The target was a YjbF family lipoprotein from Vibrio.

Target sequence: MRILSKPIFLGLCVILSGCTQRFQDTNATIKEAFFGFESVDMSSEHVENLPYASAYARINGKHRIFLVLAYAEQNPATGKTQLKWMSSDKAMIVTENGRIIKTLSLPSANLVSLSATNTLPTPSADNAPWQAQYDWQPNYSYGHQANVQSHFVKNEWLTSLLWSKQTQLIEETVTFGALNTTISNQFWVNEQNTIVKSAQWVVPNKLHIELEILKPLALTLPQGNEK

Starting binder sequence: SSSDSPAYKLLLKNPRLEFLKEYDDGSGLFKIKGQKKPKYLKYVKEKGVDVYYLSEDENMKNPRIFVTSGDESEEVTKAVIDNILDIIDEFFN

In silico complex, binder last:
């Protein structure tokens, strides 16, 4: 009959632990999203309730990796916003208008930098050809020049964990003349000219990254050099 | 207004932060304690979103910008602020 005292004792502990557990559970949920060590397929409810922008990545066709938007920065020369997506393994994928411009702490290869003479164009079927420069790791493989050409592929209705949108699929053909190599990159652009999904070769034949936005950044950030 | 938000009130109480000033638009400027180099955090509530600007420059040149949902409970908002400060300590200190 001591079960009654155990429920009373547990009930009191649950009340006090409930407040403590609620704070610990909330903090632990946020910490796990940023600093945990596992790939996680997230439920729609979990992603919706997490107070951060988030994305899925698939690296080299492997399992999904959950990314959280850790922070943004403005490029001081162009005013373009760079988004810093982090995995629980502390890898980072950096995007500018949906284009991957840098990666950190991926195991086999990393994009050190992707740049253009002026600003990197937002993917569009109407872009004139433009010149890119790629810098890669390992082995300080820097200064790779490429010509980029864009074309419209198709309209496509996309469904993601929290959204469905009409998109245009834009393909960029990237030609490295000195390497005699051509790659193709794909961008799904919604009606607001926002990239909601992409598949990008960031290091030819070594590093391919698919990105899908789950919960977008809710705010248009100001341009850099704001007074 | 930013100054009326739960996040602003929690920032004022946070022992890891020193309040410096409130701007005319209601945004707040804080100094982050315990950093190797001076770091400043500016809070703005914008269109229902909590926005935190981090810079080594008091005037927010080249800031890192943290953006989170602004309609969360006090408990969640406090956890978000603590997590932002933990990220700063781990990756930028």
């Amino acid at each position: 009959m001591r079960i009654l005292s155990k429920p009373i004792f547990l009930g009191l502990c649950v009340i006090l632990s409930g407040c403590t557990q609620r704070f610990q559970d909330t903090n632990a949920t946020i910490k796990e999203a940023f600093f945990g060590f596992e790939s996680v397929d997230m439920s729609s409810e979990h992603v919706e309730n997490l107070p951060y922008a988030s994305a899925y990545a698939r690296i080299n066709g492997k399992h999904r990796i959950f990314l959280v938007l850790a922070y943004a920065e403005q490029n001081p020369a162009t005013g373009k916003t760079q988004l810093k997506w982090m995995s629980s393994d502390k890898a980072m994928i950096v995007t500018e208008n949906g284009r991957i411009i840098k990666t950190l702490s991926l195991p086999s290869a990393n994009l050190v930098s992707l740049s253009a003479t002026n600003t990197l164009p937002t993917p569009s079927a109407d872009n004139a050809p433009w010149q890119a420069q790629y810098d890669w790791q390992p082995n300080y493989s820097y200064g790779h020049q490429a010509n980029v050409q864009s074309h419209f592929v198709k309209n496509e209705w996309l469904t993601s964990l929290l959204w469905s949108k009409q998109t245009q699929l834009i393909e960029e053909t990237v030609t490295f003349g000195a390497l005699n190599t051509t790659i193709s990159n794909q961008f799904w652009v919604n009606e607001q000219n926002t990239i909601v999904k992409s598949a990008q070769w960031v290091v030819p034949n070594k590093l391919h990254i698919e990105l899908e936005i789950l919960k977008p950044l809710a705010l248009t950030l100001p341009q850099g050099n704001e007074k | 207004s930013s100054s009326d938000s739960p996040a602003y009130k929690l920032l004022l109480k946070n022992p890891r932060l020193e309040f410096l000033k409130e701007y005319d638009d209601g945004s707040g400027l804080f100094k982050i304690k315990g950093q190797k180099k001076p770091k400043y955090l500016k809070y703005v509530k914008e269109k229902g979103v909590d926005v935190y600007y981090l810079s080594e420059d008091e005037n927010m040149k080249n800031p890192r910008i943290f953006v989170t949902s602004g309609d969360e409970s006090e408990e969640v908002t406090k956890a978000v602020i603590d997590n932002i400060l933990d990220i700063i300590d781990e990756f930028f200190n």

All structures and effects on binding described here were computed, so they are plausible estimates rather than measurements.

The first trial changed binder arginine 64 to lysine. With this substitution, the binder was predicted to hold the target more firmly. Arg64, on the binder's fifth strand, had rested against target Tyr71 and Glu73 and formed a salt bridge with the glutamate, and Lys64 did the same. The slimmer lysine may have fitted more easily while keeping the positive charge, but the contacts alone did not explain the gain. Lys64 was carried forward into the parent sequence, the best design so far and the basis for the next trial.

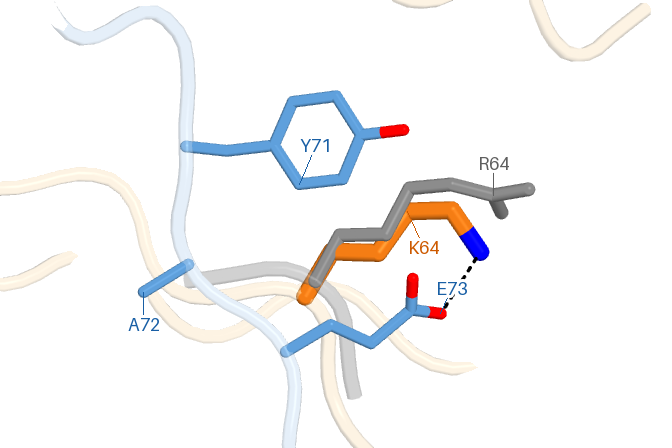
Binder arginine 64 to lysine beside target Tyr71, Ala72 and Glu73, with the old side chain in gray, the new one in orange and target residues in blue. Each close-up shows one of several predicted models, with close polar atoms joined by dashes; the text follows the consensus of the predictions, so the two can differ.

The second trial changed binder phenylalanine 66 to leucine. Due to this substitution, the modelled interaction was severely undermined. Phe66, on the same strand, had lain against target strand residues Ala70 and Tyr71. Leu66 reached only Tyr71, and the binder shifted on the target. Since leucine is also hydrophobic, the loss suggested that the size and flat face of the ring mattered here. The parent sequence kept Phe66.

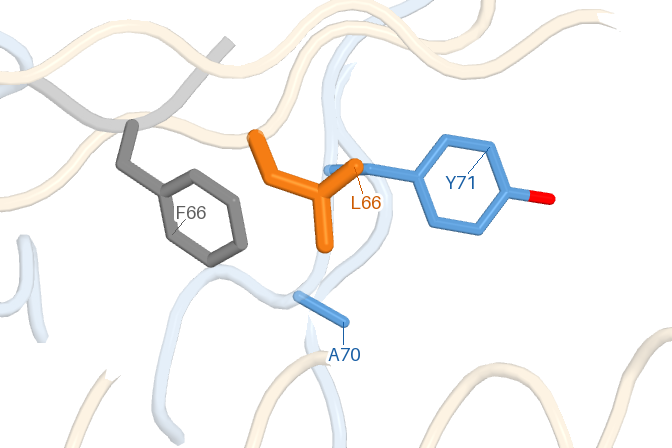
Binder phenylalanine 66 to leucine, with target Ala70 and Tyr71.

As for binder threonine 68 to phenylalanine, the third trial, the variant was predicted to bind more loosely than the parent sequence. Both side chains, on the fifth strand, touched target loop residues Pro51 and Tyr52. The binder moved, however: its Ser69 gained a hydrogen bond to target Lys215, while its Glu90 lost a salt bridge to target Lys90. The ring was probably too bulky to take threonine's place without displacing the binder. Thr68 was retained.

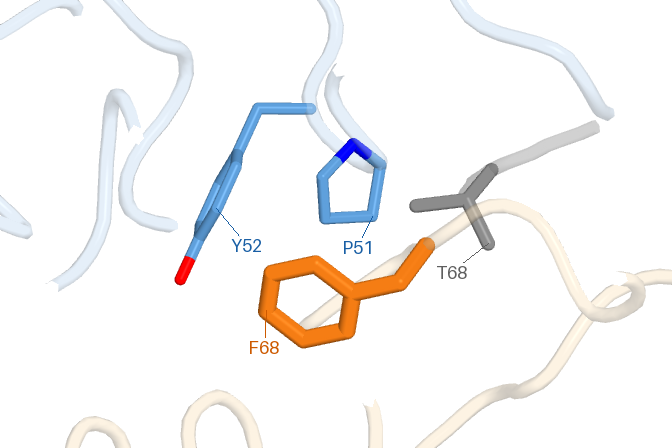
Binder threonine 68 to phenylalanine, with target Pro51 and Tyr52.

The fourth trial changed binder glutamate 46 to leucine. With this substitution, the binder was expected to hold the target about as firmly as before. This third-strand position touched target Leu219 with either side chain, and pairing leucine with leucine brought no evident advantage. Elsewhere, binder Asn83 gained a contact with target Phe34, and the salt bridge from binder Glu90 to target Lys90 was lost. The substitution was not kept.

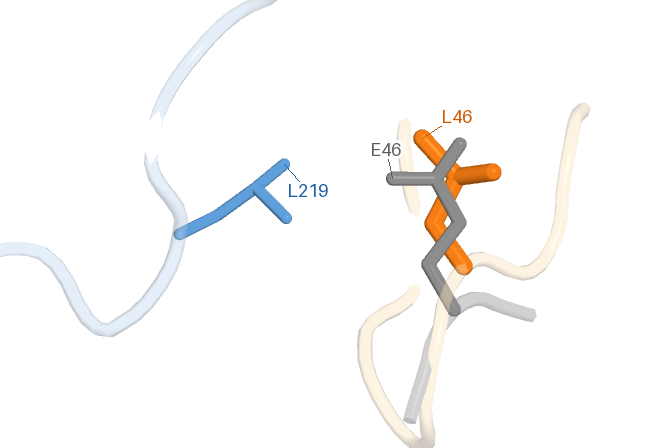
Binder glutamate 46 to leucine, with target Leu219.

The fifth trial changed binder valine 49 to tyrosine. Due to this substitution, the predicted interaction was reinforced. Val49, on the fourth strand, had touched target Ala218, whereas Tyr49 lay against the neighbouring Leu219. The binder settled into a different position, in which its loop residue Lys47 also met Leu219. The longer aromatic side chain plausibly helped cover this hydrophobic residue in the target's loop. Tyr49 joined Lys64 in the parent sequence.

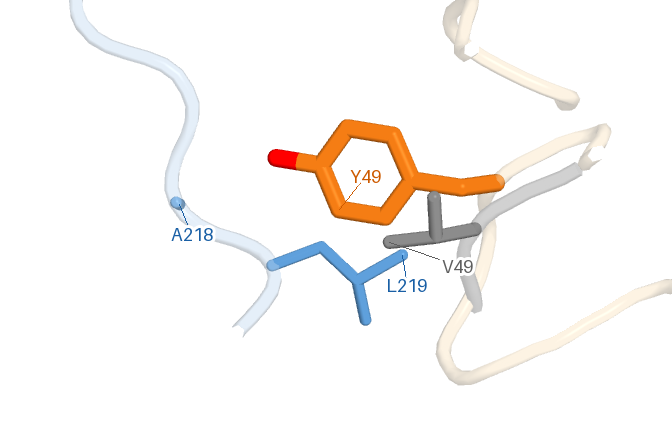
Binder valine 49 to tyrosine, with target Ala218 and Leu219.

In the case of binder isoleucine 65 to threonine, the sixth trial, computed binding was far looser than for the parent sequence. The backbone hydrogen bond between this fifth-strand residue and target Ala72 survived, but the binder shifted, and a contact with target Tyr71 passed from binder Phe92 to Phe91. Threonine is branched like isoleucine but smaller and polar, so it may have removed hydrophobic support where the binder and target strands paired. Ile65 stayed.

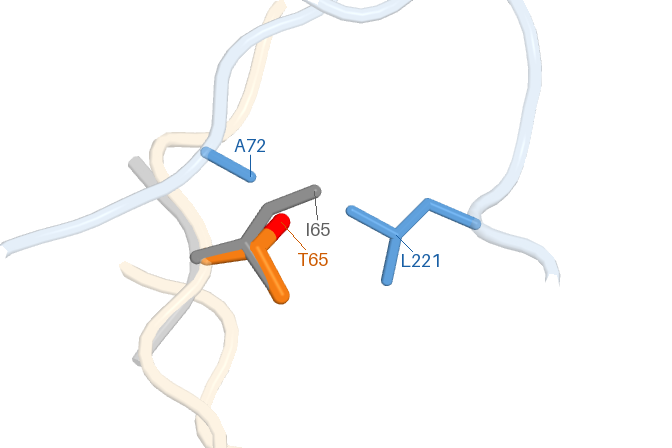
Binder isoleucine 65 to threonine near target Ala72 and Leu221, with the old binder overlaid on the new pose.

The seventh trial changed binder valine 76 to threonine. With this substitution, the modelled binder held the target about as firmly as the parent sequence did. Val76, in the second helix, had rested on target Pro51, and Thr76 preserved that contact. The two side chains have nearly the same shape, which apparently mattered more at this spot than the exchange of a methyl group for a hydroxyl. The parent sequence was unchanged.

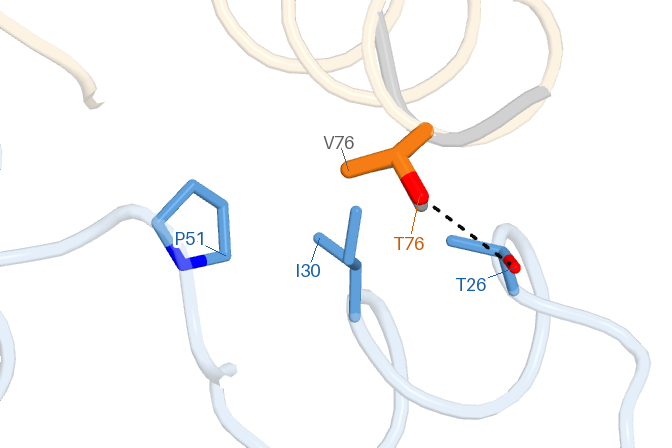
Binder valine 76 to threonine near target Thr26, Ile30 and Pro51, with the old binder overlaid on the new pose.

The eighth trial changed binder glutamate 90 to glutamine. This left the predicted interaction essentially undisturbed. Binder Glu90, in the second helix, had formed a salt bridge with target Lys90, whereas the uncharged glutamine touched target Phe35. Either the new contact made up for the old one, or the salt bridge had contributed little, as is common for charge pairs exposed to water. Glutamine was not adopted.

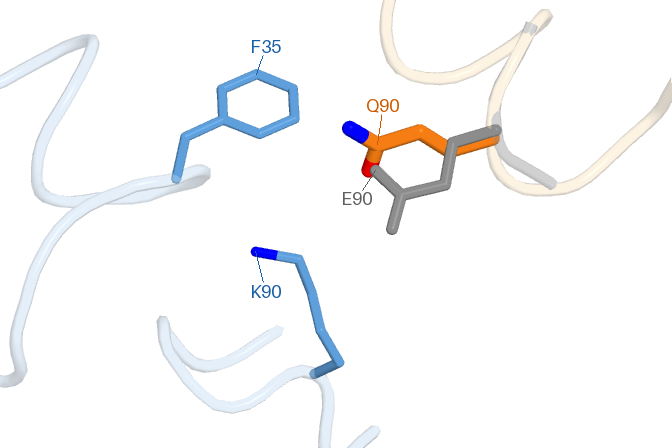
Binder glutamate 90 to glutamine near target Phe35 and Lys90, with the old binder superimposed on the new pose.

As for binder glutamate 90 to tyrosine, the ninth trial, the variant was predicted to bind much like the parent sequence. The salt bridge gave way to packing between the tyrosine and the same target Lys90, and the binder changed position. An aromatic ring can lie along the hydrocarbon part of a lysine, which may have served about as well as the charge pair. The parent sequence kept Glu90.

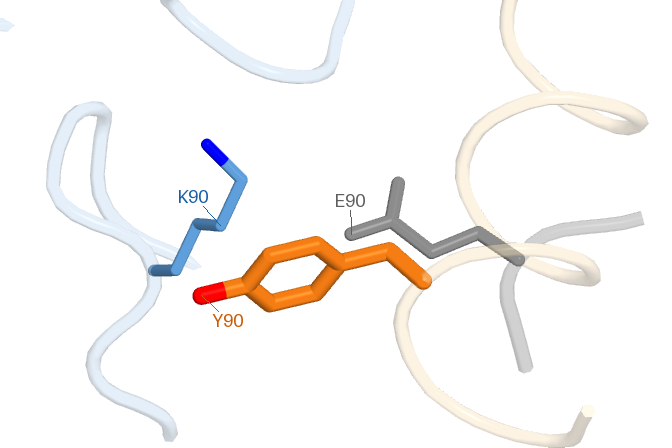
Binder glutamate 90 to tyrosine, with target Lys90.

The tenth trial changed binder aspartate 71 to asparagine. With this substitution, the binder's computed hold on the target was about as firm as before. The residue sat in the loop after the fifth strand and made no consistent contact with the target in either form. Its negative charge was presumably too far from any partner to matter. The substitution was not carried forward.

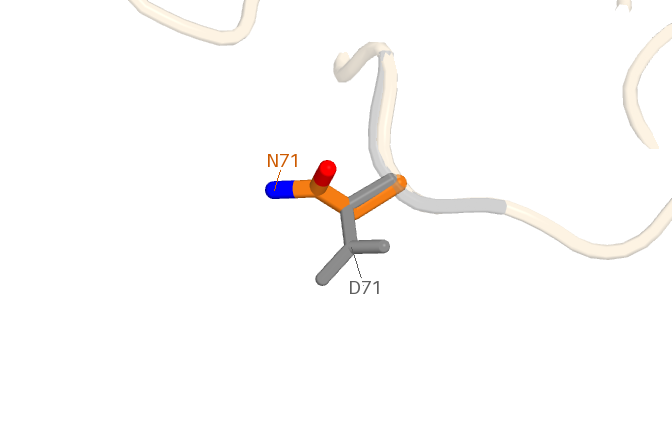
Binder aspartate 71 to asparagine, with the old binder overlaid on the new pose and no target residue near enough to show.

The eleventh trial changed binder serine 69 to alanine. The modelled interaction was largely undisturbed by it. Ser69, on the fifth strand, had both touched target Pro51 and formed a backbone-to-backbone hydrogen bond with it. Ala69 maintained both contacts. A bond between main-chain atoms does not need the serine hydroxyl, which probably explained why another small residue did equally well. Ser69 remained in the parent sequence.

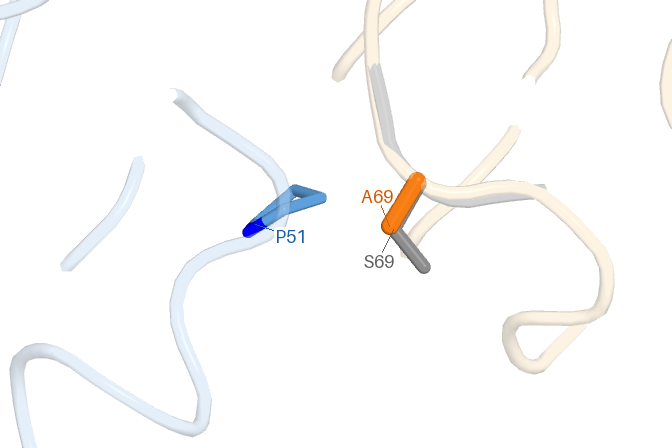
Binder serine 69 to alanine near target Pro51, with the old binder superimposed on the new pose.

For binder glutamate 90 to asparagine, the twelfth trial, expected binding was about the same as for the parent sequence. The short, neutral asparagine lost the salt bridge to target Lys90 and found no lasting contact in its place. Together with the glutamine and tyrosine results, this suggested that the salt bridge added little, since it could be removed without any visible compensation. Asparagine was not adopted.

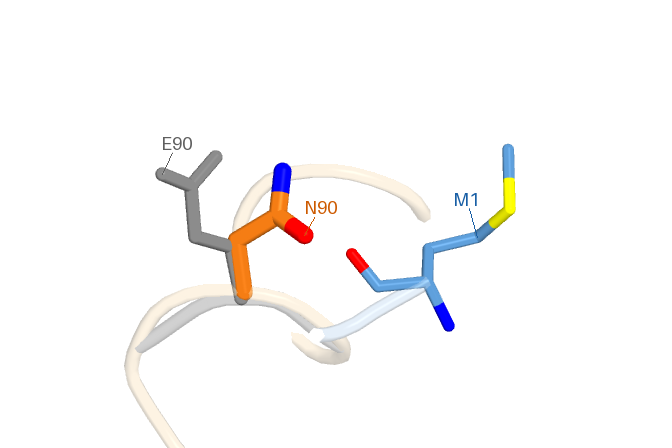
Binder glutamate 90 to asparagine near target Met1, with the old binder overlaid on the new pose.

The thirteenth trial changed binder valine 67 to proline. With this substitution, the binder was predicted to hold the target about as firmly as before. Val67 had lain against target Leu217, and Pro67 did likewise. Proline often disrupts strands because it lacks a backbone amide hydrogen and restricts the chain's geometry. This point on the fifth strand seemed to tolerate it, perhaps because its ring offered a similarly compact nonpolar surface. Val67 was retained.

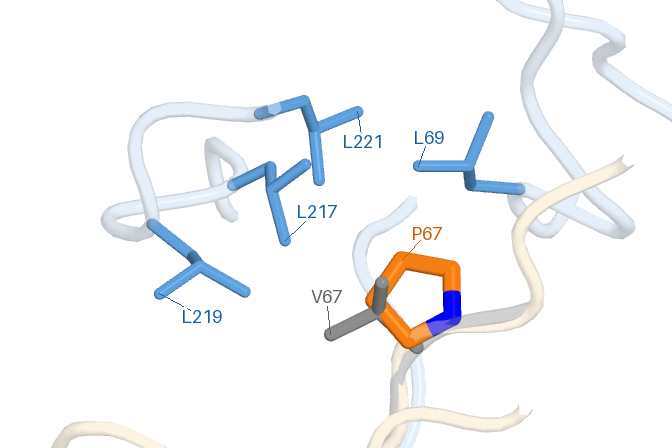
Binder valine 67 to proline, with target Leu69, Leu217, Leu219 and Leu221.

The fourteenth trial changed binder valine 51 to alanine. Due to this substitution, the computed interaction was undermined. Val51, on the fourth strand, had only grazed target Leu219, and Ala51 had no persistent target contact. The binder also shifted, and its Glu46 and Lys47 both came away from Leu219. The valine may therefore have helped position the residues around that leucine, despite its own marginal contact. The parent sequence kept Val51.

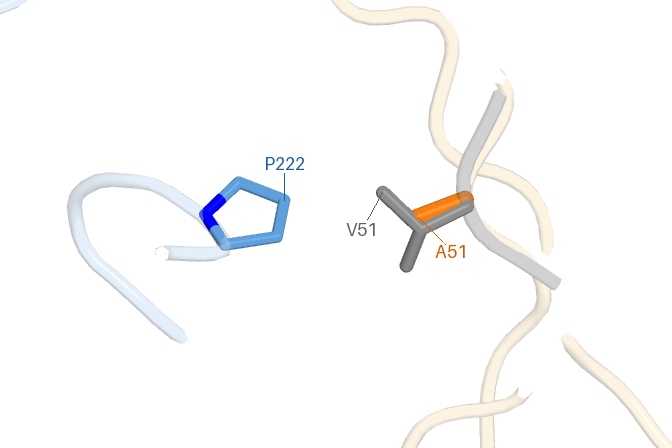
Binder valine 51 to alanine near target Pro222, with the old binder superimposed on the new pose.

As for binder lysine 64 to tyrosine, the fifteenth trial, the variant was predicted to bind far more loosely than the parent sequence. Tyr64 still touched target Tyr71 and Glu73, but the salt bridge to Glu73 was gone and the binder moved. Arginine and lysine had both made that bridge, so positive charge was probably important here, although the bulk of the rigid ring could also have contributed. Lys64 stayed.

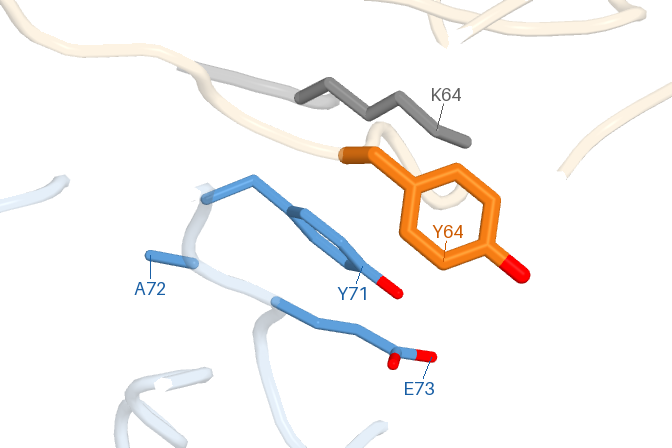
Binder lysine 64 to tyrosine, with target Tyr71, Ala72 and Glu73.

The sixteenth trial changed binder glutamate 46 to arginine. With this substitution, the modelled hold on the target was about as firm as before. Arg46 kept the contact with target Leu219, reached target Pro222 and formed a hydrogen bond to the backbone of target Thr220. Meanwhile the binder shifted, and its Lys47 left Leu219. The gains and losses may have cancelled, or the side chain may have mattered little, as the leucine trial had also suggested. Glu46 was retained.

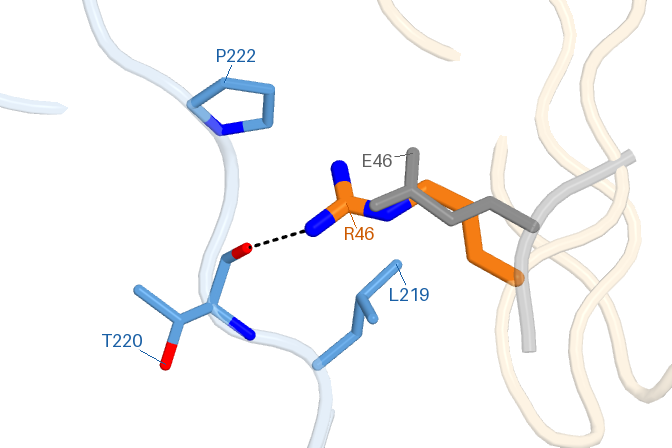
Binder glutamate 46 to arginine, with target Leu219, Thr220 and Pro222.

The seventeenth trial repeated binder phenylalanine 66 to leucine, now in a parent sequence containing Tyr49. Due to this substitution, the predicted interaction was again undermined, though less severely. As before, leucine kept the contact with target Tyr71 and lost the one with target Ala70. This time binder Asp86, Ile87 and Glu90 gained contacts with target Phe35, which may have softened the loss of the ring. The substitution was not kept.

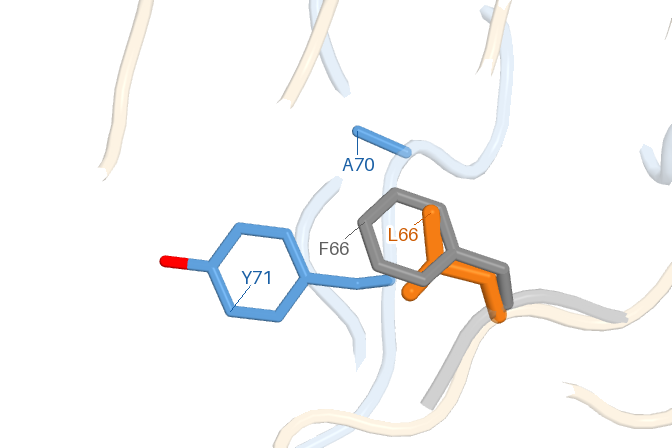
Binder phenylalanine 66 to leucine near target Ala70 and Tyr71, with the old binder overlaid on the new pose.

The best design overall came from the fifth trial and combined arginine 64 to lysine with valine 49 to tyrosine. It was predicted to bind far better than the starting binder, and its interface was modelled with confidence.

Final binder sequence: SSSDSPAYKLLLKNPRLEFLKEYDDGSGLFKIKGQKKPKYLKYVKEKGYDVYYLSEDENMKNPKIFVTSGDESEEVTKAVIDNILDIIDEFFN

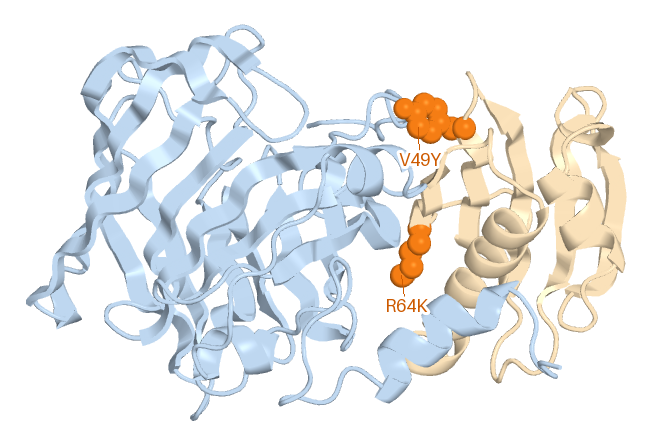
The whole final complex, with the target in pale blue, the binder in pale orange and the substituted binder side chains Lys64 and Tyr49 as orange spheres.

Overall, the predictions favored a binder whose fifth strand ran along target Ala70 to Glu73 and made backbone hydrogen bonds to target Ala72 and Pro51. On that binder strand, they favored a positive residue at 64 facing target Glu73, with lysine ahead of arginine, followed by hydrophobic isoleucine at 65 and aromatic phenylalanine at 66. Compact residues suited the rest: valine or proline at 67, threonine at 68, and serine or alanine at 69. A second patch centred on target Leu219, where the predictions favored tyrosine at binder position 49, apparently supported by valine at 51.

The binder substitutions to avoid, according to the predictions, were those that traded the charge at 64 for a ring, made 65 smaller and polar, removed the ring at 66, put a bulky ring at 68 or trimmed 51. Binder positions 46, 71, 76 and 90 accepted every replacement tried, without a clear gain. Of the target's charged partners, Lys90 appeared dispensable, whereas the predictions favored keeping a salt bridge to Glu73.